# A nanobody interface with a selenoprotein W-related protein from Alicyclobacillus

## The starting complex

The starting design was a nanobody (VHH) of 120 residues, modelled against a selenoprotein W-related protein from Alicyclobacillus, with all three CDRs and part of the framework touching the target. Every structure and outcome described here was computed, and none was measured.

Target sequence: MADGVSLRIEYCTSCGFLSVAMRVAEELLNRYRSGIAKLVFVPHFGDGSFDVYLDDECIFSKHEQGRFPERMEICEILEPYIRLI

Starting nanobody: QVQLQESGGGLVQAGGSLRLSCAASGSISSFNVIGWYRQAPGKQRELVAAILRRGKTSYANSVKGRFTISRDNAANTVYLQMNSLKPEDTAVYYCNVLSYSSSRGRQNYWGQGTQVTVSS

Co-folded model of the target and the binder:
Amino acid sequence: MADGVSLRIEYCTSCGFLSVAMRVAEELLNRYRSGIAKLVFVPHFGDGSFDVYLDDECIFSKHEQGRFPERMEICEILEPYIRLI
Amino acid sequence: QVQLQESGGGLVQAGGSLRLSCAASGSISSFNVIGWYRQAPGKQRELVAAILRRGKTSYANSVKGRFTISRDNAANTVYLQMNSLKPEDTAVYYCNVLSYSSSRGRQNYWGQGTQVTVSS
């Protein structure tokens, strides 16, 4: 029932975006612990992508926002949503 | 900077409906998450509904099936449709938006609130 959320981070590994993906993952796992059922990393090549998904819905896209997530931004986007489920 | 103004509250009989509006002074398409909260007298403010940038929604158990949050980016407005209202829904309702930008960082905005009173 309250099995936690599924998150996915898709990132351009050839672009050097792994460190940002790991920072975002650490923030999420530290804050929500067992509230995250799984966290999936999907490396991309050559496309400049950095996207975060909640249950297959994109909640942050570098292409749309023109930037990487700020520190704790993904957590704060999710907080009202996670609090209600 | 960003100002939020709630409206649409009032006195309604149990079983009735109200639609709350939250008008923003800036574009809401840039907001990452928007929420409706409520606070009854003597109680802590509680989250009622949230909507994410791409439209994913969540609701407190006490309002599921009765309340619907939505956003109209062209009108810079967020709505809360409240159906089948109960006396326990009586509260001041607030909208909250979270905004990020490279120049200003994180900004968290609250409206002034609108009173909803549900009589039996």

Residues were numbered sequentially along each chain, without an antibody numbering scheme. The binder's Asn32, Val33, Leu47, Ala50, Leu52 and Ser58 lay along a largely hydrophobic helical face formed by the target's Ile77, Pro80, Tyr81 and Leu84. In CDR2, Arg53 and Arg54 formed salt bridges with target Glu64, while CDR3 rested against target Glu70, Glu73 and Glu76. Each step altered the best design so far, termed the parent, and was compared with it.

## CDR2 and its neighbouring loops

The first step put phenylalanine in place of the binder's Lys56, which lay against target Leu54, Glu57 and Tyr81. Predicted affinity decreased sharply, and the parent was kept. The variant could not be placed reliably on the target. An aromatic ring probably made a poor substitute for a flexible, positive side chain beside an acidic strand.

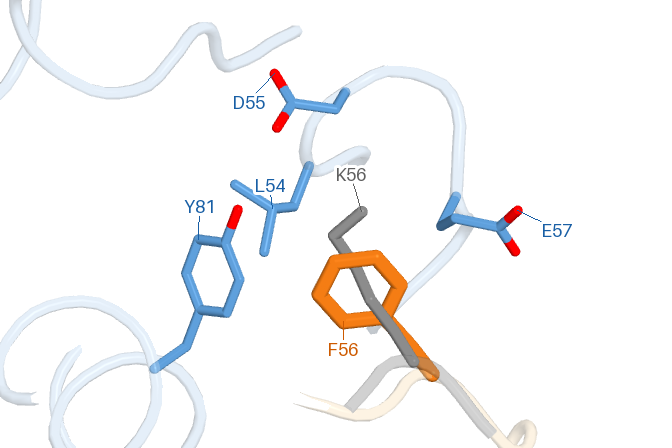
Phenylalanine in place of binder Lys56 near target Leu54, Asp55, Glu57 and Tyr81, with the old side chain gray, the new one orange and target residues blue. Throughout, dashed lines are the polar contacts of just the one model drawn; some don't hold up in repeat predictions, and the text doesn't count them.

The next step combined isoleucine in place of Ala50, aspartate in place of Lys56 and tryptophan in place of Tyr100. Binder Ala50 had touched target Pro80, Lys56 the site just described, and Tyr100 target Glu70 and Glu73. A large decrease in predicted affinity followed, with no dependable binding geometry. Aspartate may have been repelled by target Glu57, although the effects of the replacements could not be separated.

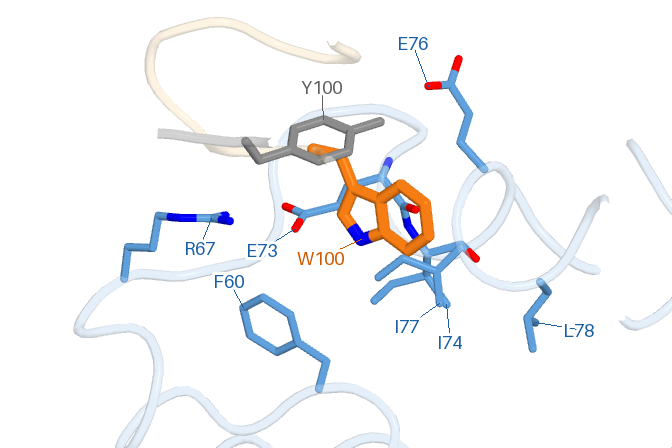
Tryptophan in place of binder Tyr100, overlaid on the parent's pose near target Arg67, Glu73, Glu76 and Ile77.

Tryptophan in place of Val33 was then tested with phenylalanine in place of both Ser58 and Tyr59. Binder Val33 had contacted target Ile77 and Pro80, Ser58 had met Tyr81 and Leu84, and Tyr59 had only grazed Leu84. Predicted affinity decreased steeply, and the pose became uncertain. The added bulk may have crowded the helix.

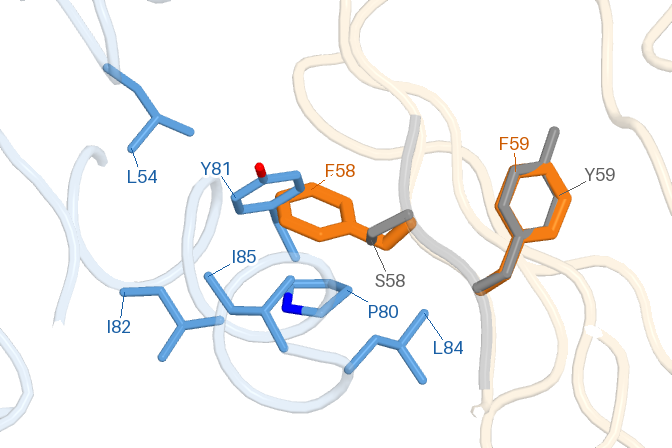
Phenylalanine in place of binder Ser58 and Tyr59, overlaid on the parent's pose near target Pro80, Tyr81 and Leu84.

In CDR3, tryptophan was put in place of Arg106, which packed against target Glu76 and formed a salt bridge with it. The replacement decreased predicted affinity and left no trustworthy model of the complex. Loss of the charge pair was a likely cause.

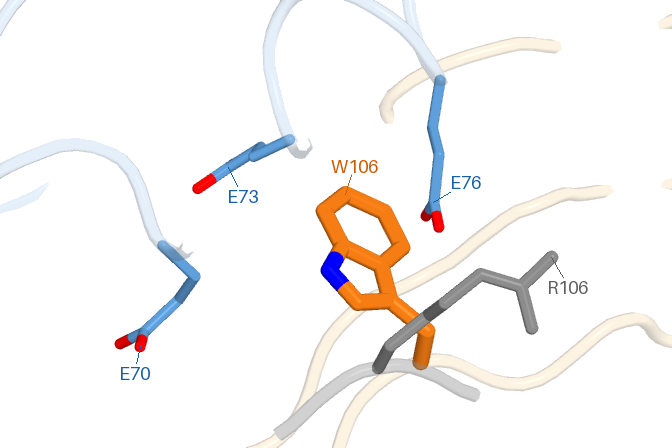
Tryptophan in place of binder Arg106 near target Glu70, Glu73 and Glu76.

## Positions along the target helix

Binder Leu98 also rested on target Glu76. With tyrosine in place of this leucine, predicted affinity decreased. No convincing pose emerged to explain the result, though the tyrosine hydroxyl may have been difficult to accommodate.

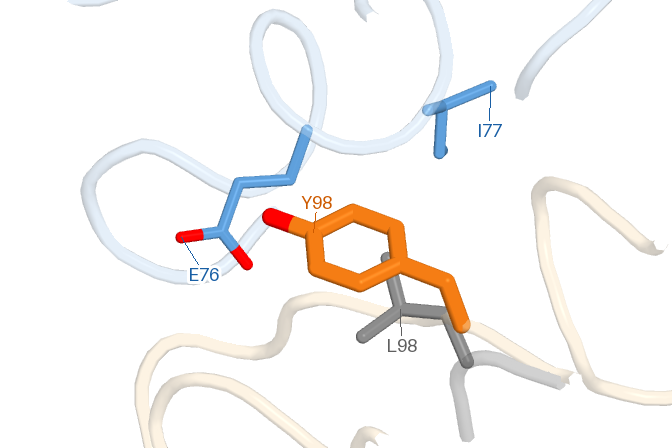
Tyrosine in place of binder Leu98, overlaid on the parent's pose beside target Glu76 and Ile77.

Another step introduced tyrosine in place of Ser58, phenylalanine in place of Leu98 and methionine in place of Ser101. The old residues had, respectively, contacted target Tyr81 and Leu84, contacted Glu76, and brushed Glu70. Together the replacements decreased predicted affinity, and the binder's position was left unresolved. Crowding at position 58 was one possibility among several.

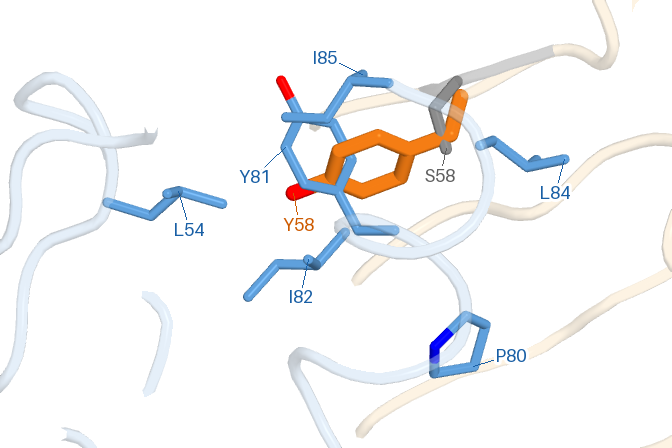
Tyrosine in place of binder Ser58, overlaid on the parent's pose near target Pro80, Tyr81 and Leu84.

Phenylalanine in place of Ser58 was next examined alone, at the binder's contact with target Tyr81 and Leu84. The decrease in predicted affinity was large, and again no reliable complex formed in the model. This suggested too little room for a ring, which could also account for both earlier combinations with an aromatic residue here.

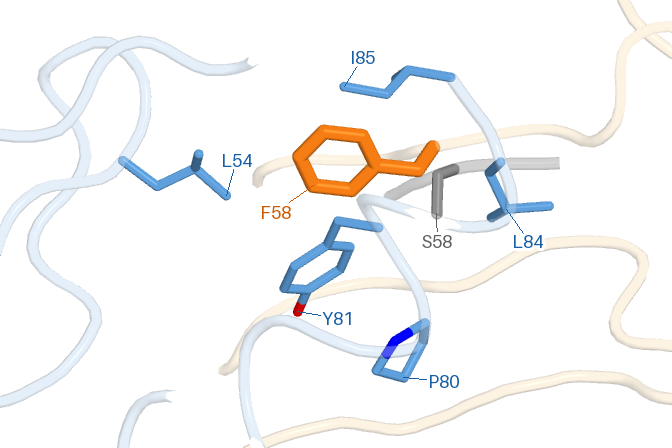
Phenylalanine in place of binder Ser58 near target Pro80, Tyr81, Leu84 and Ile85.

The following step put alanine in place of the same serine, facing the same target residues. Predicted affinity increased, and this variant became the parent. Ala58 kept the contacts with target Tyr81 and Leu84, so the benefit probably came from removing a polar hydroxyl from a snug, nonpolar site.

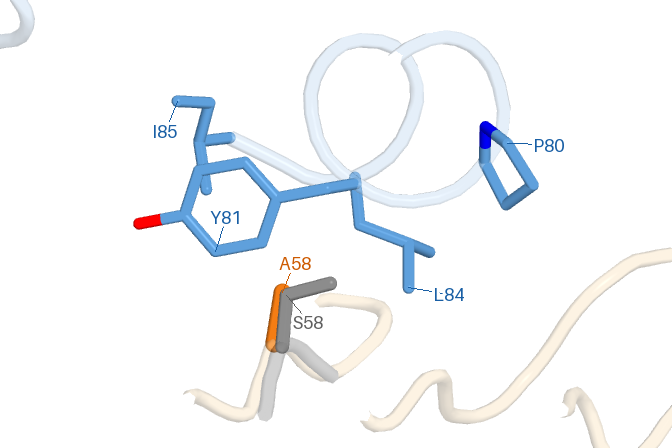
Alanine in place of binder Ser58 near target Pro80, Tyr81 and Leu84.

CDR3 then received phenylalanine in place of both Leu98 and Tyr100, and threonine in place of Ser102. Binder Leu98 had touched target Glu76; Tyr100 had packed against Glu70 and Glu73 and, in this parent, hydrogen-bonded to Glu76; Ser102 had only skimmed Arg67 and Glu70. The combination increased predicted affinity and was carried forward whole. Phe98 reached target Ile77 as well as Glu76, Phe100 lay across Glu70, Glu73 and Glu76, and Thr102 hydrogen-bonded to Glu70. Broader packing and the new bond may both have helped, but no replacement could be credited individually.

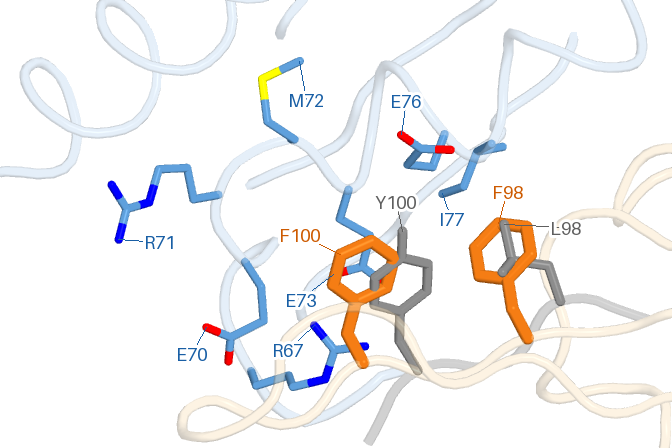
Phenylalanine in place of binder Leu98 and Tyr100 near target Glu70, Glu73, Glu76 and Ile77.

Proline was put in place of the binder's Ala58, still seated against target Tyr81 and Leu84. Predicted affinity decreased greatly, and the variant had no credible pose. Proline restricts the backbone and lacks an amide hydrogen, so it may have distorted this stretch of CDR2.

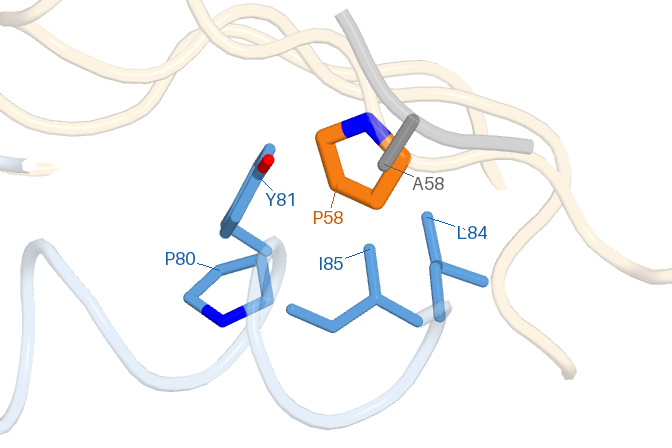
Proline in place of binder Ala58, overlaid on the parent's pose near target Pro80, Tyr81 and Leu84.

Isoleucine in place of Ala50, which touched only target Pro80, was now tested by itself. It increased predicted affinity and gave the new parent. Ile50 spanned target Pro80, Tyr81 and Leu84, apparently filling hydrophobic space that alanine had left empty, although binder Val33 lost contact with Pro80 and binder Leu52 with Tyr81. The earlier combination containing this isoleucine had therefore probably suffered from its other replacements.

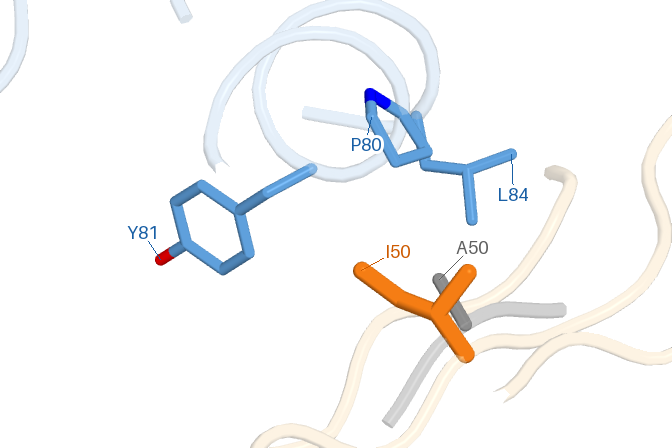
Isoleucine in place of binder Ala50 against target Pro80, Tyr81 and Leu84.

## CDR1 and the aromatic residues of CDR3

In CDR1, threonine was put in place of Ser30, whose backbone hydrogen-bonded to target Gln65. Predicted affinity was essentially unchanged, so the parent stayed. Thr30 made only glancing contact with Gln65, suggesting that the bond contributed little.

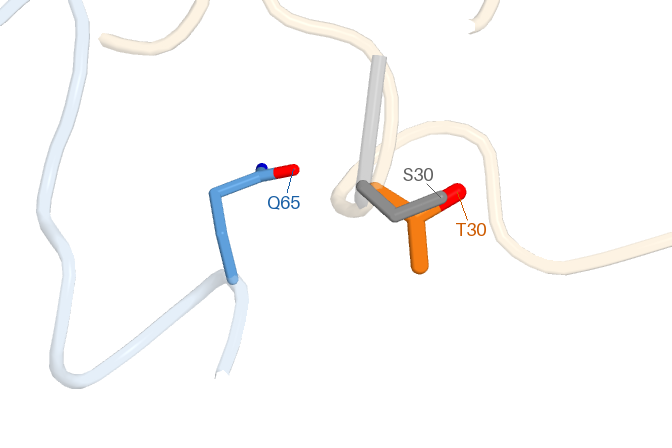
Threonine in place of binder Ser30 beside target Gln65.

Serine in place of Phe98, the binder ring lying on target Glu76 and Ile77, decreased predicted affinity. Ser98 held no lasting contact with the target. Elsewhere, binder Ser30 and Arg54 lost backbone hydrogen bonds to target Gln65 and Glu57, while binder Val33 regained Pro80 and Arg53 bonded to Gln65. Given the tyrosine result, the site appeared to prefer a sizeable, wholly nonpolar side chain.

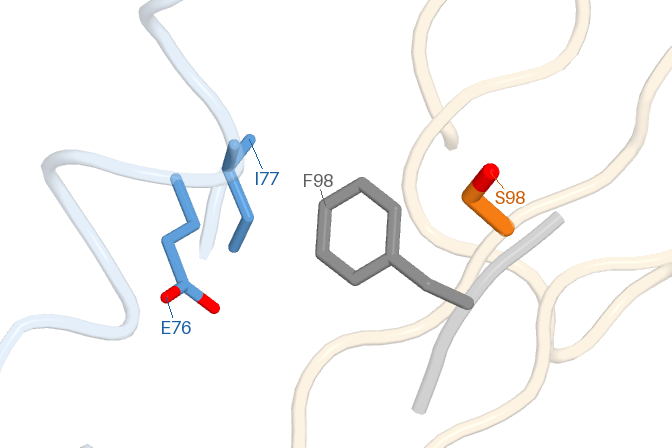
Serine in place of binder Phe98 near target Glu76 and Ile77.

Leucine was then put in place of Phe100, which covered target Glu70, Glu73 and Glu76. The result was a large decrease in predicted affinity. Leu100 kept Glu73 and reached Ile77 but left the other glutamates, and binder Ser30, Asn32 and Arg54 lost contacts with target Gln65, Ile77 and Cys58, respectively. A flat ring over the glutamate side chains may have helped to seat the whole binder.

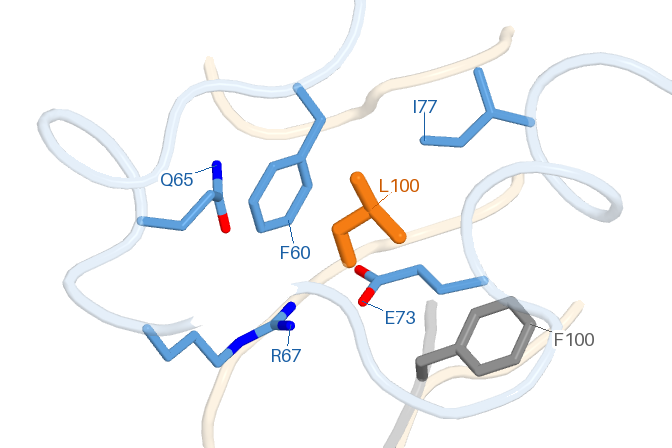
Leucine in place of binder Phe100, with the parent overlaid on the new pose near target Arg67, Glu73 and Ile77.

Binder Asn32 packed against target Ile77, and tyrosine in place of it left predicted affinity about level. The parent was retained. Tyr32 nevertheless touched target Ile59, Phe60, Gln65 and Ile77, and hydrogen-bonded to Glu64, Gln65 and the Ser61 backbone. Binder Leu52 and Arg53 also gained contacts with target Glu57, and Phe100 with Arg67, while Arg54 lost Cys58. The contacts did not explain why this richer interface brought no advantage.

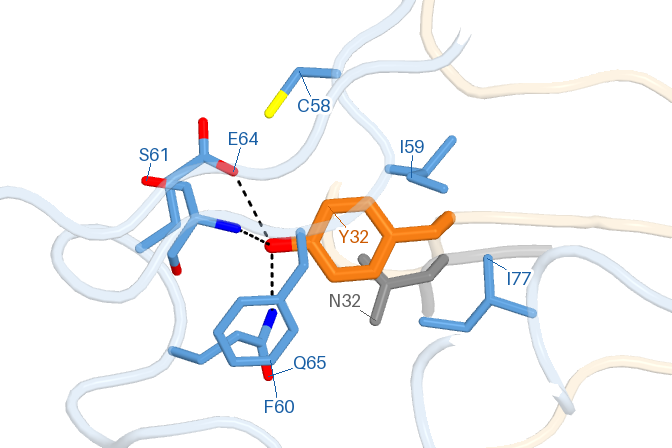
Tyrosine in place of binder Asn32 among target Ile59, Phe60, Ser61, Glu64, Gln65 and Ile77.

## The CDR2 face and the tip of CDR3

Arginine was put in place of binder Lys56. In this parent the lysine packed against target Leu54, Glu57 and Tyr81, formed a salt bridge with Asp55, and bonded through its backbone to Glu57. Predicted affinity scarcely moved, and lysine was kept. Arg56 preserved most of these interactions, adding a salt bridge to Glu57 and a hydrogen bond to Tyr81. Either long, positive side chain seemed to suit the acidic patch.

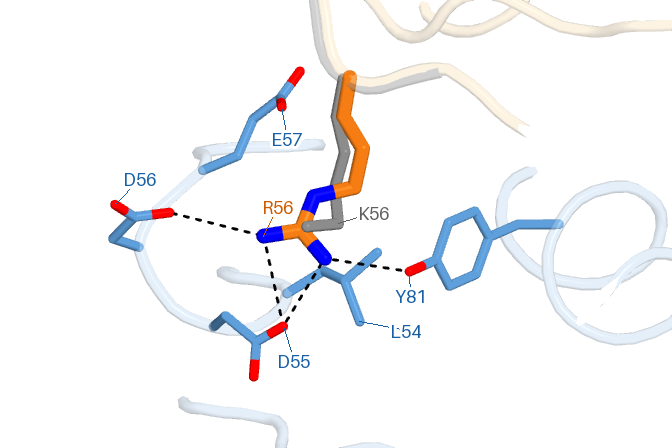
Arginine in place of binder Lys56 near target Leu54, Asp55, Glu57 and Tyr81.

A further step combined tryptophan in place of Ile50, serine in place of Phe98 and aspartate in place of Ser101. Binder Ile50 had covered target Pro80, Tyr81 and Leu84, Phe98 had covered Glu76 and Ile77, and Ser101 had lightly touched Glu70. Predicted affinity decreased drastically, and no dependable pose remained. Ser98 had already been unfavorable alone; crowding by tryptophan or repulsion between aspartate and target Glu70 may have compounded the loss.

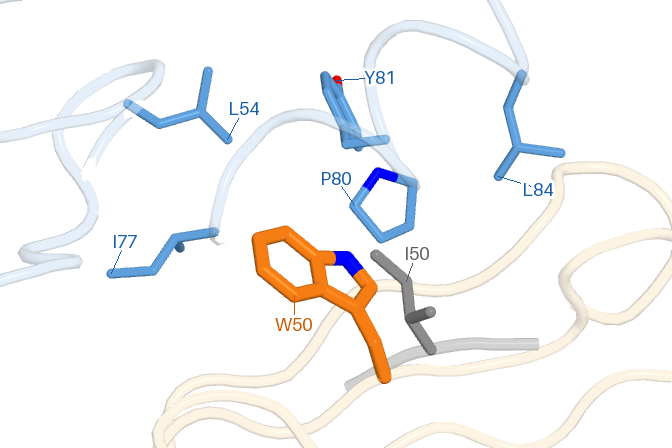
Tryptophan in place of binder Ile50 near target Ile77, Pro80, Tyr81 and Leu84.

Leucine in place of binder Ser101, at the fringe of target Glu70, decreased predicted affinity, and the parent stood. Leu101 found no stable partner on the target; binder Ser30 lost its backbone bond to target Gln65, while Arg53 gained a bond to that residue. The contacts offered little explanation, although an exposed hydrophobic group may have disturbed the loop.

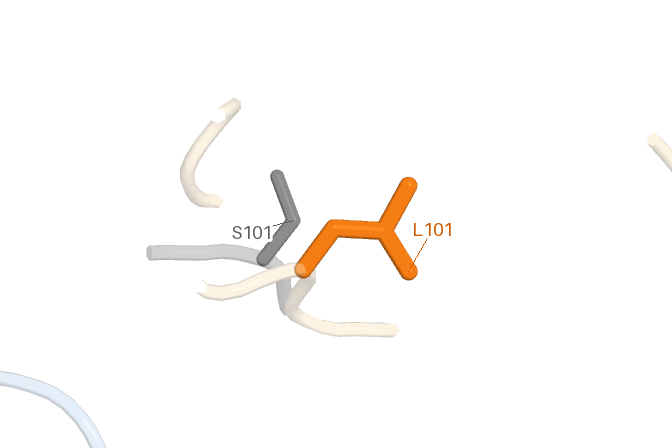
Leucine in place of binder Ser101, with no target residue near enough to be drawn.

## The assembled interface

The best design carried isoleucine in place of Ala50, alanine in place of Ser58, phenylalanine in place of both Leu98 and Tyr100, and threonine in place of Ser102. Its predicted affinity was far higher than that of the starting design, and its interface was modelled with confidence.

Final nanobody: QVQLQESGGGLVQAGGSLRLSCAASGSISSFNVIGWYRQAPGKQRELVAIILRRGKTAYANSVKGRFTISRDNAANTVYLQMNSLKPEDTAVYYCNVFSFSTSRGRQNYWGQGTQVTVSS

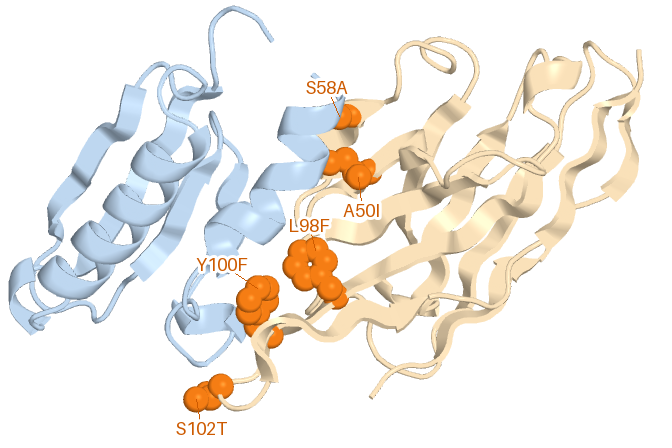
The whole final complex, with the target pale blue, the binder pale orange and side chains that differ from the start shown as orange spheres.

On the target's Pro80, Tyr81 and Leu84, the predictions favored nonpolar side chains matched to the available space: isoleucine at binder position 50 and alanine at 58, alongside framework Leu47. Across target Glu70, Glu73, Glu76 and Ile77, they favored phenylalanines at binder positions 98 and 100, accompanied by Thr102 bonding to Glu70, although these were gained only as a set. They also favored positive charge opposite the acidic residues, with lysine or arginine at binder position 56 for target Asp55 and Glu57, and Arg106 for target Glu76. Binder Arg53 and Arg54 paired with target Glu64 but were never varied.

The predictions weighed against aromatic residues or proline at binder position 58, serine or tyrosine at 98, leucine at 100 or 101, and aromatic substitutes for the charges at 56 and 106. Extra contacts alone, as at binder positions 32 and 56, were not enough to increase predicted affinity.